Antibody mutations against a DUF4288 domain-containing protein

The target was a DUF4288 domain-containing protein from Chitinophagaceae.

Target sequence: MNWYLTKLVYQIICGDGNHTPQFDEQLRLIKAVNPAQALDKARNIGNKESETFFNDDQQIVQWKFIDVCTLQPIVELADGAEVFSQIQEYSDESGYLKMIKDKAGKLTGSLEKSAIPAV

Starting antibody Fv, numbered sequentially along each chain: VH: QVQLVQSGAEMKKPGSSVKVSCKASGGTISTMYIDWVRQAPGQGLEWMGGIDASYGATKYAEKFQGRLTITADRATNTAYMELSSLRFEDTAIYYCARGLITGGRGSFYDYWGQGTLVTVSS VL: DIVMTQSPLSLPVTPGEPASISCRSNQSLLYSNGRNYLNWYLQRPGQSPQVLIYFATNRIPGVPDRFSGSGSGTDFTLKISRVEAEDVGVYYCMQALEDPYTFGPGTKVDIK

All structures and outcomes here came from computational prediction, and none was confirmed by experiment.

The first mutant was heavy-chain Ser30→Thr/Asp52→Pro. Ser30 had no steady target contact, while Asp52 formed a salt bridge with target Lys64. It was predicted to bind far worse than the starting design and had no reliable pose. Proline lacks the charge for that bridge and constrains the backbone, making it the likelier cause.

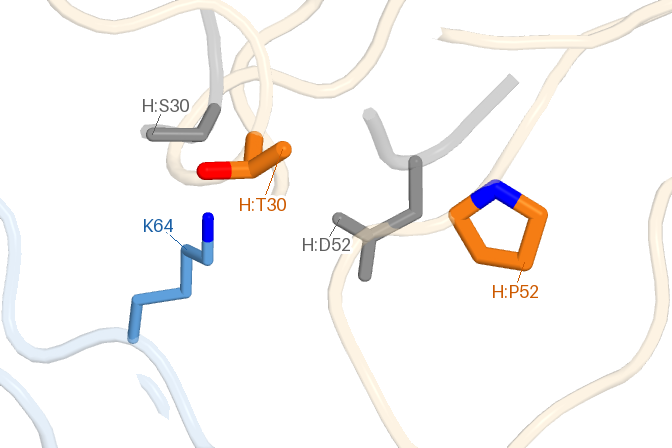
Heavy-chain Ser30→Thr/Asp52→Pro with target Lys64, showing old side chains in gray, new ones in orange and target residues in blue. Here and below, any dashes link polar atoms that lie close in one sampled model; the text follows the consensus of the predictions, so the two can differ.

In heavy-chain Tyr33→Arg/Ser54→Lys/Thr102→Ser, the first two original residues packed against and hydrogen-bonded to target Lys64, respectively. Thr102 touched target Glu51 and bonded to the Thr52 backbone. Predicted binding was far worse, and the complex was left uncertain. Added positive charges beside a lysine probably repelled it.

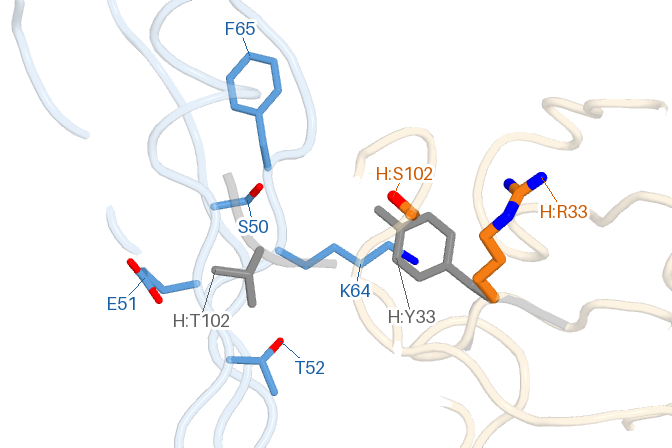
Heavy-chain Tyr33→Arg/Thr102→Ser, overlaid on the earlier pose, with target Glu51, Thr52 and Lys64.

Heavy-chain Tyr33→Trp/light-chain Tyr54→Phe changed the rings lying against target Lys64 and Phe54, respectively. This mutant was predicted to bind worse. Without a dependable pose, the effects of the larger ring and the missing hydroxyl could not be separated.

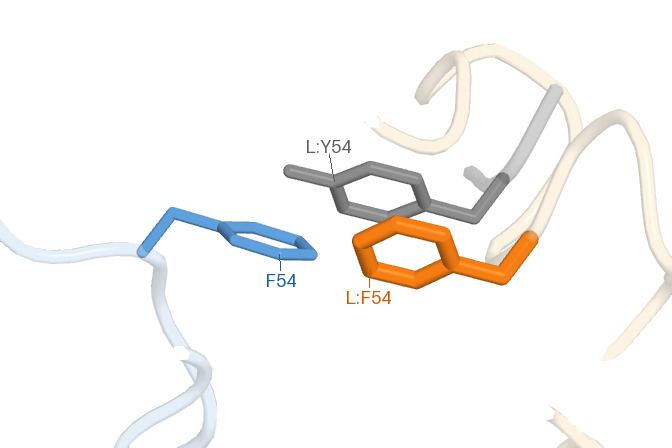
Light-chain Tyr54→Phe beside target Phe54.

Next came heavy-chain Thr31→Pro/Ile101→Phe/Gly103→Asn. Thr31 rested on target Ile13, while the backbones of Ile101 and Gly103 bonded to target Thr52 and Ser50. The mutant was predicted to bind far worse and could not be placed reliably. Adding a proline or removing a glycine may have distorted the loops.

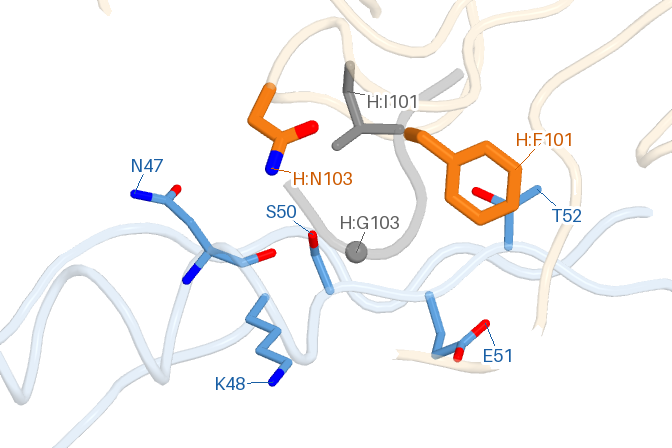
Heavy-chain Ile101→Phe/Gly103→Asn, overlaid on the earlier pose, with target Ser50 and Thr52.

Heavy-chain Gly103→Gln/light-chain Pro61→Val replaced the glycine bonded to target Ser50 and a proline nestled against target Phe54 and Gln58. Binding was predicted to be far worse, with no trustworthy pose. Both residues have unusual backbone preferences, so either loop might have changed shape.

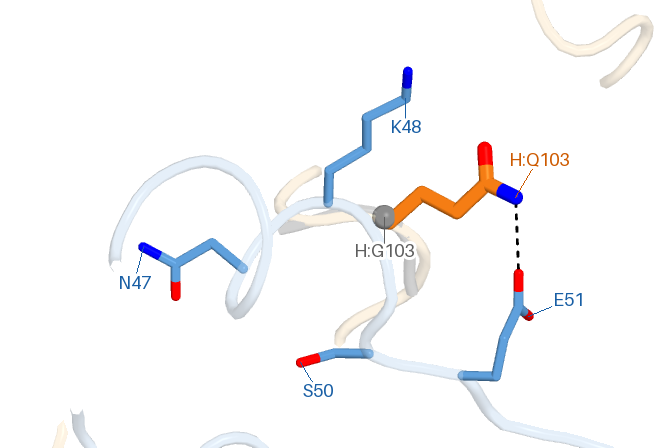
Heavy-chain Gly103→Gln with target Asn47, Lys48, Ser50 and Glu51.

Heavy-chain Leu100→Tyr altered a CDR-H3 residue lying across the target's strand residues Thr52, Ile60 and Gln62. It was predicted to bind better and became the current lead. Tyrosine kept the same partners, although heavy-chain Thr102 lost its bond to the target Thr52 backbone. The contacts did not explain the gain, but this partly polar patch may have preferred a partly polar side chain.

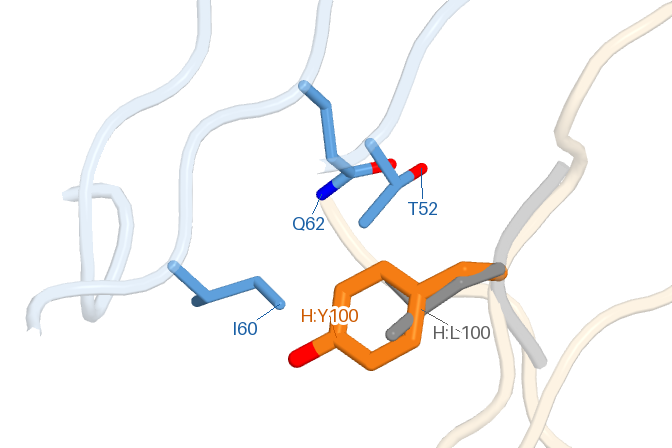
Heavy-chain Leu100→Tyr with target Thr52, Ile60 and Gln62.

Heavy-chain Thr31→Lys/Thr102→Asn/Gly103→Leu changed residues that touched target Ile13, Thr52 and Ser50, respectively, the latter two through hydrogen bonds. The prediction was for far worse binding than the current lead, and no clear pose emerged. A charge beside the nonpolar isoleucine or bulk at the loop tip could have been responsible.

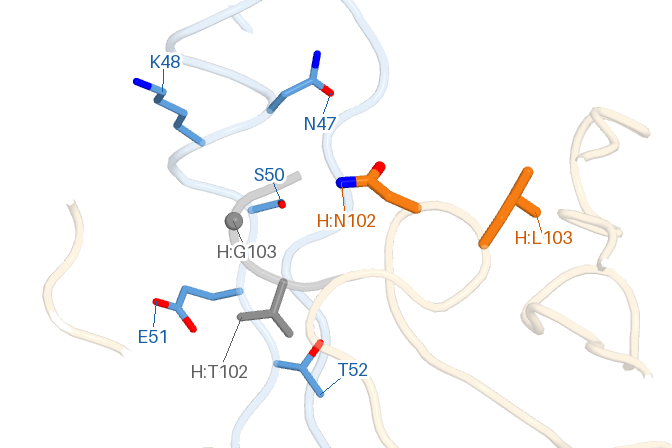
Heavy-chain Thr102→Asn/Gly103→Leu, overlaid on the earlier pose, with target Ser50, Glu51 and Thr52.

The following mutant was heavy-chain Gly104→Ala/Phe108→His. The Gly104 backbone bonded to target Asn47 and Ser50, and Phe108 lay against target Phe54 and Ile60. It was predicted to bind far worse, without a settled pose. Even a methyl group can strain a glycine turn, and histidine probably suited the hydrophobic patch less well.

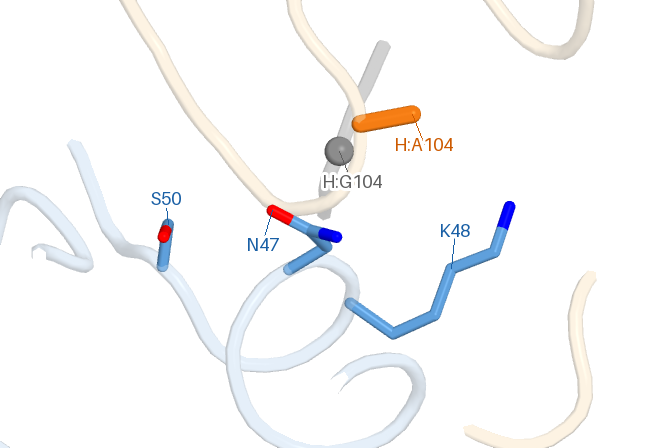
Heavy-chain Gly104→Ala with target Asn47, Lys48 and Ser50.

Heavy-chain Tyr100→Leu/Ile101→Val/Thr102→Ser altered three neighbors that all contacted target Thr52, with Tyr100 also covering Ile60 and Gln62. Predicted binding was worse. Leu100 and Val101 kept their predecessors' contacts, while Ser102 bonded to target Glu51 instead. Undoing the tyrosine mutation plausibly accounted for some of the loss.

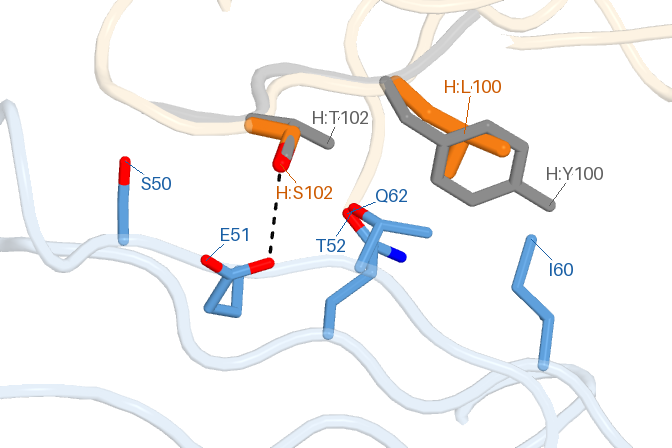
Heavy-chain Tyr100→Leu/Thr102→Ser with target Glu51, Thr52, Ile60 and Gln62.

In heavy-chain Thr31→Ala/Asp52→Ile/Phe108→Tyr, the original residues touched target Ile13, formed the Lys64 salt bridge and covered Phe54 and Ile60, respectively. This mutant was predicted to bind far worse, and its placement was unreliable. Losing the acid was again a likely factor, though the other mutations may have contributed.

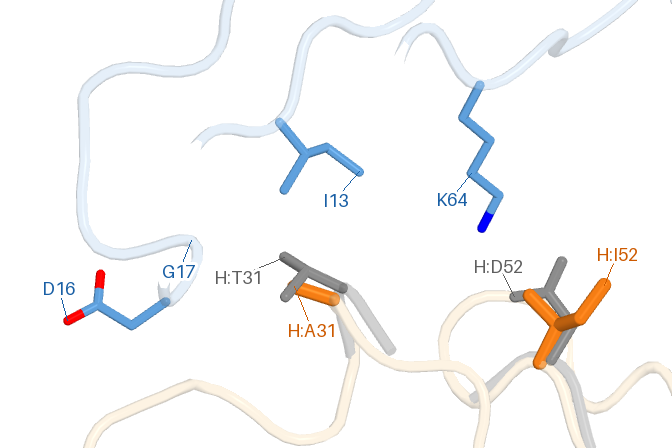
Heavy-chain Thr31→Ala/Asp52→Ile, overlaid on the earlier pose, with target Ile13 and Lys64.

Heavy-chain Tyr33→Trp/Asp52→Glu enlarged both the ring and the acid that met target Lys64. It was predicted to bind worse. Glu52 preserved the salt bridge and packed against the lysine, but Trp33 made no lasting contact, and heavy-chain Thr28 lost hydrogen bonds to target Asp16 and Asn18. The larger pair may have shifted the fit despite keeping the charge.

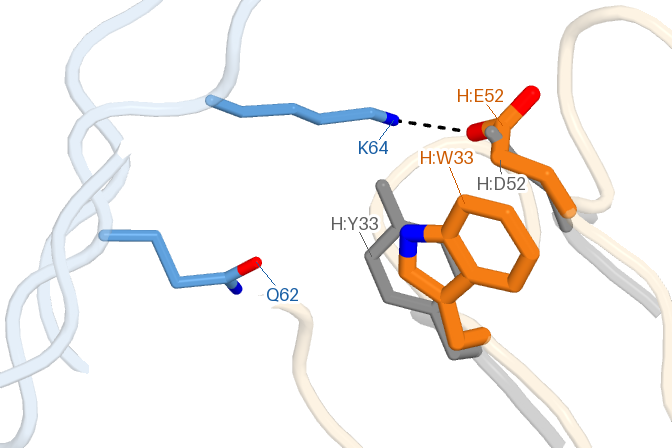
Heavy-chain Tyr33→Trp/Asp52→Glu with target Gln62 and Lys64.

Heavy-chain Thr102→Val/Gly103→Ile/light-chain Tyr54→Val replaced residues bonded to target Thr52 and Ser50, along with a ring against target Phe54. Far worse binding was predicted, with no credible pose. Valine can offer neither a side-chain hydrogen bond nor aromatic packing, and branched isoleucine may have strained the loop.

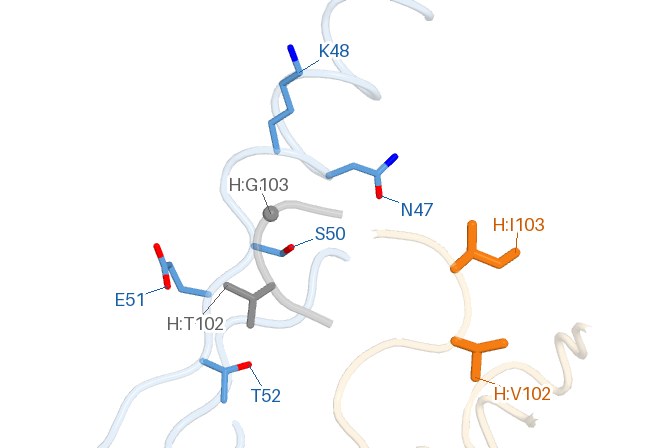
Heavy-chain Thr102→Val/Gly103→Ile, overlaid on the earlier pose, with target Ser50, Glu51 and Thr52.

Heavy-chain Gly104→Arg/light-chain Ile60→Thr changed the glycine bonded to target Asn47 and Ser50 and an isoleucine touching target Phe54. The mutant was predicted to bind far worse and its pose was unresolved. As with Gly104→Ala/Phe108→His, it added a side chain at the loop tip while making the hydrophobic contact more polar, and either could have hurt.

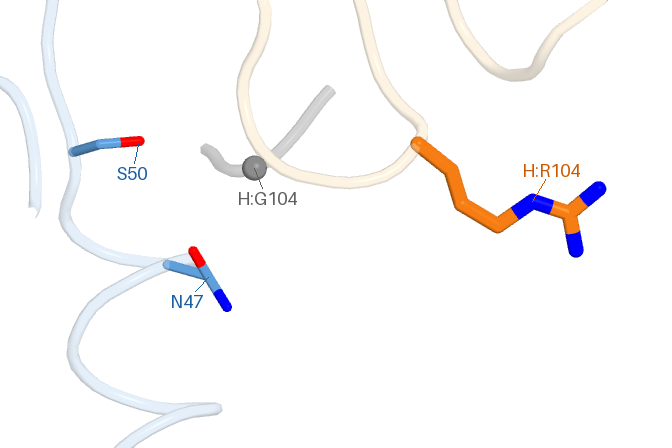
Heavy-chain Gly104→Arg, overlaid on the earlier pose, with target Asn47 and Ser50.

Then came heavy-chain Tyr55→Phe/Thr102→Asp. Tyr55 leaned on target Ile66, and Thr102 hydrogen-bonded to target Thr52. Binding was predicted to be better, and both mutations entered the current lead. Phe55 stayed on Ile66, while Asp102 bonded to the Thr52 backbone. A nonpolar ring suits isoleucine and a carboxylate is a good hydrogen-bond acceptor, so either might have helped.

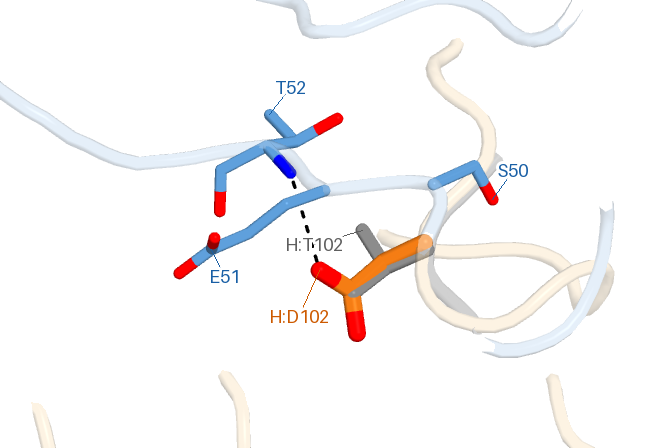
Heavy-chain Thr102→Asp with target Ser50, Glu51 and Thr52.

Heavy-chain Gly26→Gln/Asp102→Leu replaced a glycine that grazed target Asp16 and Asn18 and the aspartate bonded to the Thr52 backbone. It was predicted to bind worse. Gln26 found no steady partner, and Leu102 only packed against target Thr52. The bonds from heavy-chain Gly103 and Gly104 to target Ser50 were rearranged, and light-chain Ser32 lost its bond to target Lys48. Removing the polar anchor at position 102 may have unsettled the loop.

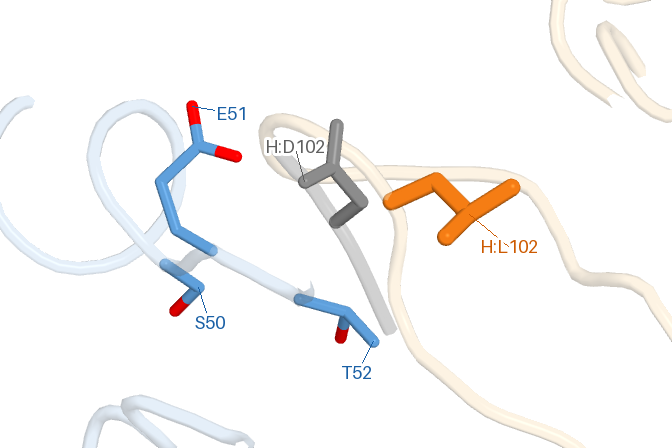
Heavy-chain Asp102→Leu with target Ser50, Glu51 and Thr52.

In heavy-chain Thr28→Ile/Ser54→Ala/Tyr100→Thr, the old Thr28 bonded to target Asp16 and Asn18, Ser54 bonded to target Lys64, and Tyr100 covered target Thr52, Ile60 and Gln62. This mutant was predicted to bind better and became the current lead. Ile28 kept the backbone bond to Asp16 and packed on Asn18, while Ala54 only brushed Lys64. Thr100 left Ile60 but still touched Gln62 and now hydrogen-bonded to Thr52. Heavy-chain Phe108 also reached target Thr52, although heavy-chain Arg98 lost a bond to target Gly15. A closer fit around Thr52 may have outweighed the losses, but no mutation was isolated.

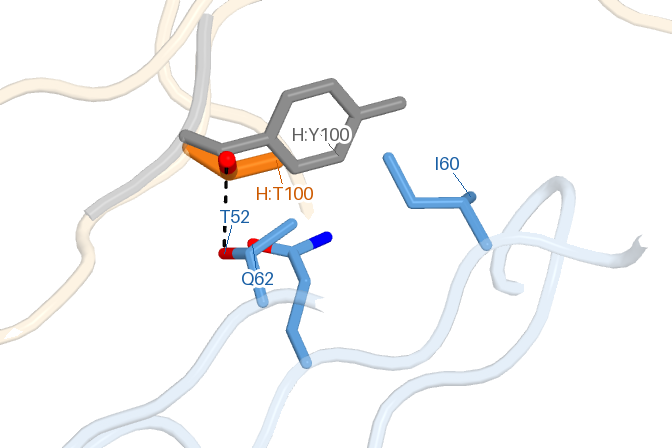
Heavy-chain Tyr100→Thr with target Thr52, Ile60 and Gln62.

Heavy-chain Gly103→Gln, now on its own, replaced the glycine whose backbone bonded to target Ser50. Predicted binding was worse. Gln103 kept those bonds and packed on target Lys48, and heavy-chain Arg98 regained target Gly15, but light-chain Ser32 lost its bond to Lys48. A side chain here probably crowded the lysine or strained the turn. The larger drop with light-chain Pro61→Val included suggested that the proline also mattered, although the backgrounds differed.

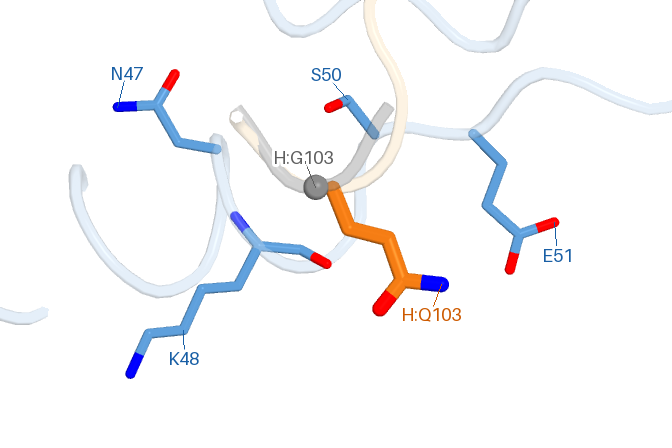
Heavy-chain Gly103→Gln with target Asn47, Lys48, Ser50 and Glu51.

The best design carried heavy-chain Thr28→Ile/Ser54→Ala/Tyr55→Phe/Leu100→Thr/Thr102→Asp and an unchanged light chain. It was predicted to bind far better than the start, with moderate confidence in its modelled interface.

Final sequence: VH: QVQLVQSGAEMKKPGSSVKVSCKASGGIISTMYIDWVRQAPGQGLEWMGGIDAAFGATKYAEKFQGRLTITADRATNTAYMELSSLRFEDTAIYYCARGTIDGGRGSFYDYWGQGTLVTVSS VL: DIVMTQSPLSLPVTPGEPASISCRSNQSLLYSNGRNYLNWYLQRPGQSPQVLIYFATNRIPGVPDRFSGSGSGTDFTLKISRVEAEDVGVYYCMQALEDPYTFGPGTKVDIK

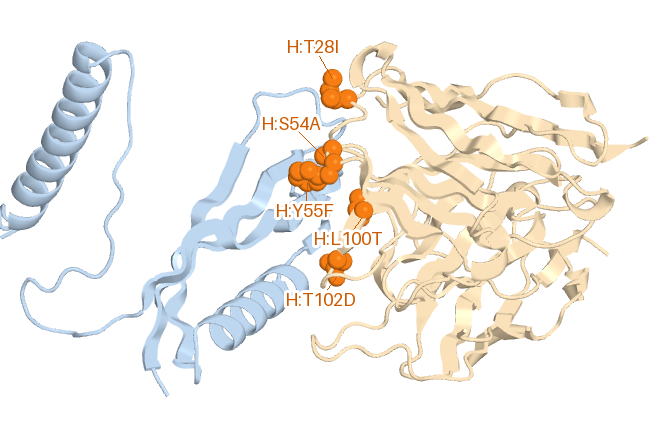
The final complex, with the target pale blue, the antibody pale orange and the mutated side chains as orange spheres.

The predictions favored a CDR-H3 that hydrogen-bonded along target Asn47, Ser50 and Thr52. That meant glycines at heavy-chain 103 and 104, a hydrogen-bonding side chain such as aspartate at 102, and threonine or tyrosine rather than leucine at 100. Target Phe54 was best met by the original aromatic and nonpolar group of heavy-chain Phe108 and light-chain Tyr54, Ile60 and Pro61. Target Lys64 was paired with heavy-chain Asp52 and Tyr33, while the hydrogen bond from heavy-chain Ser54 appeared dispensable. At the edges, heavy-chain Ile28, Thr31 and Phe55 packed on target Asn18, Ile13 and Ile66, and light-chain Arg35 formed a salt bridge with target Glu51.

The predictions disfavored replacing either loop-tip glycine, removing the acid or adding positive charge or bulk near target Lys64, and making the contacts around target Phe54 smaller or more polar. Most of these preferences were inferred from combined mutations, with only Leu100→Tyr and Gly103→Gln tested alone.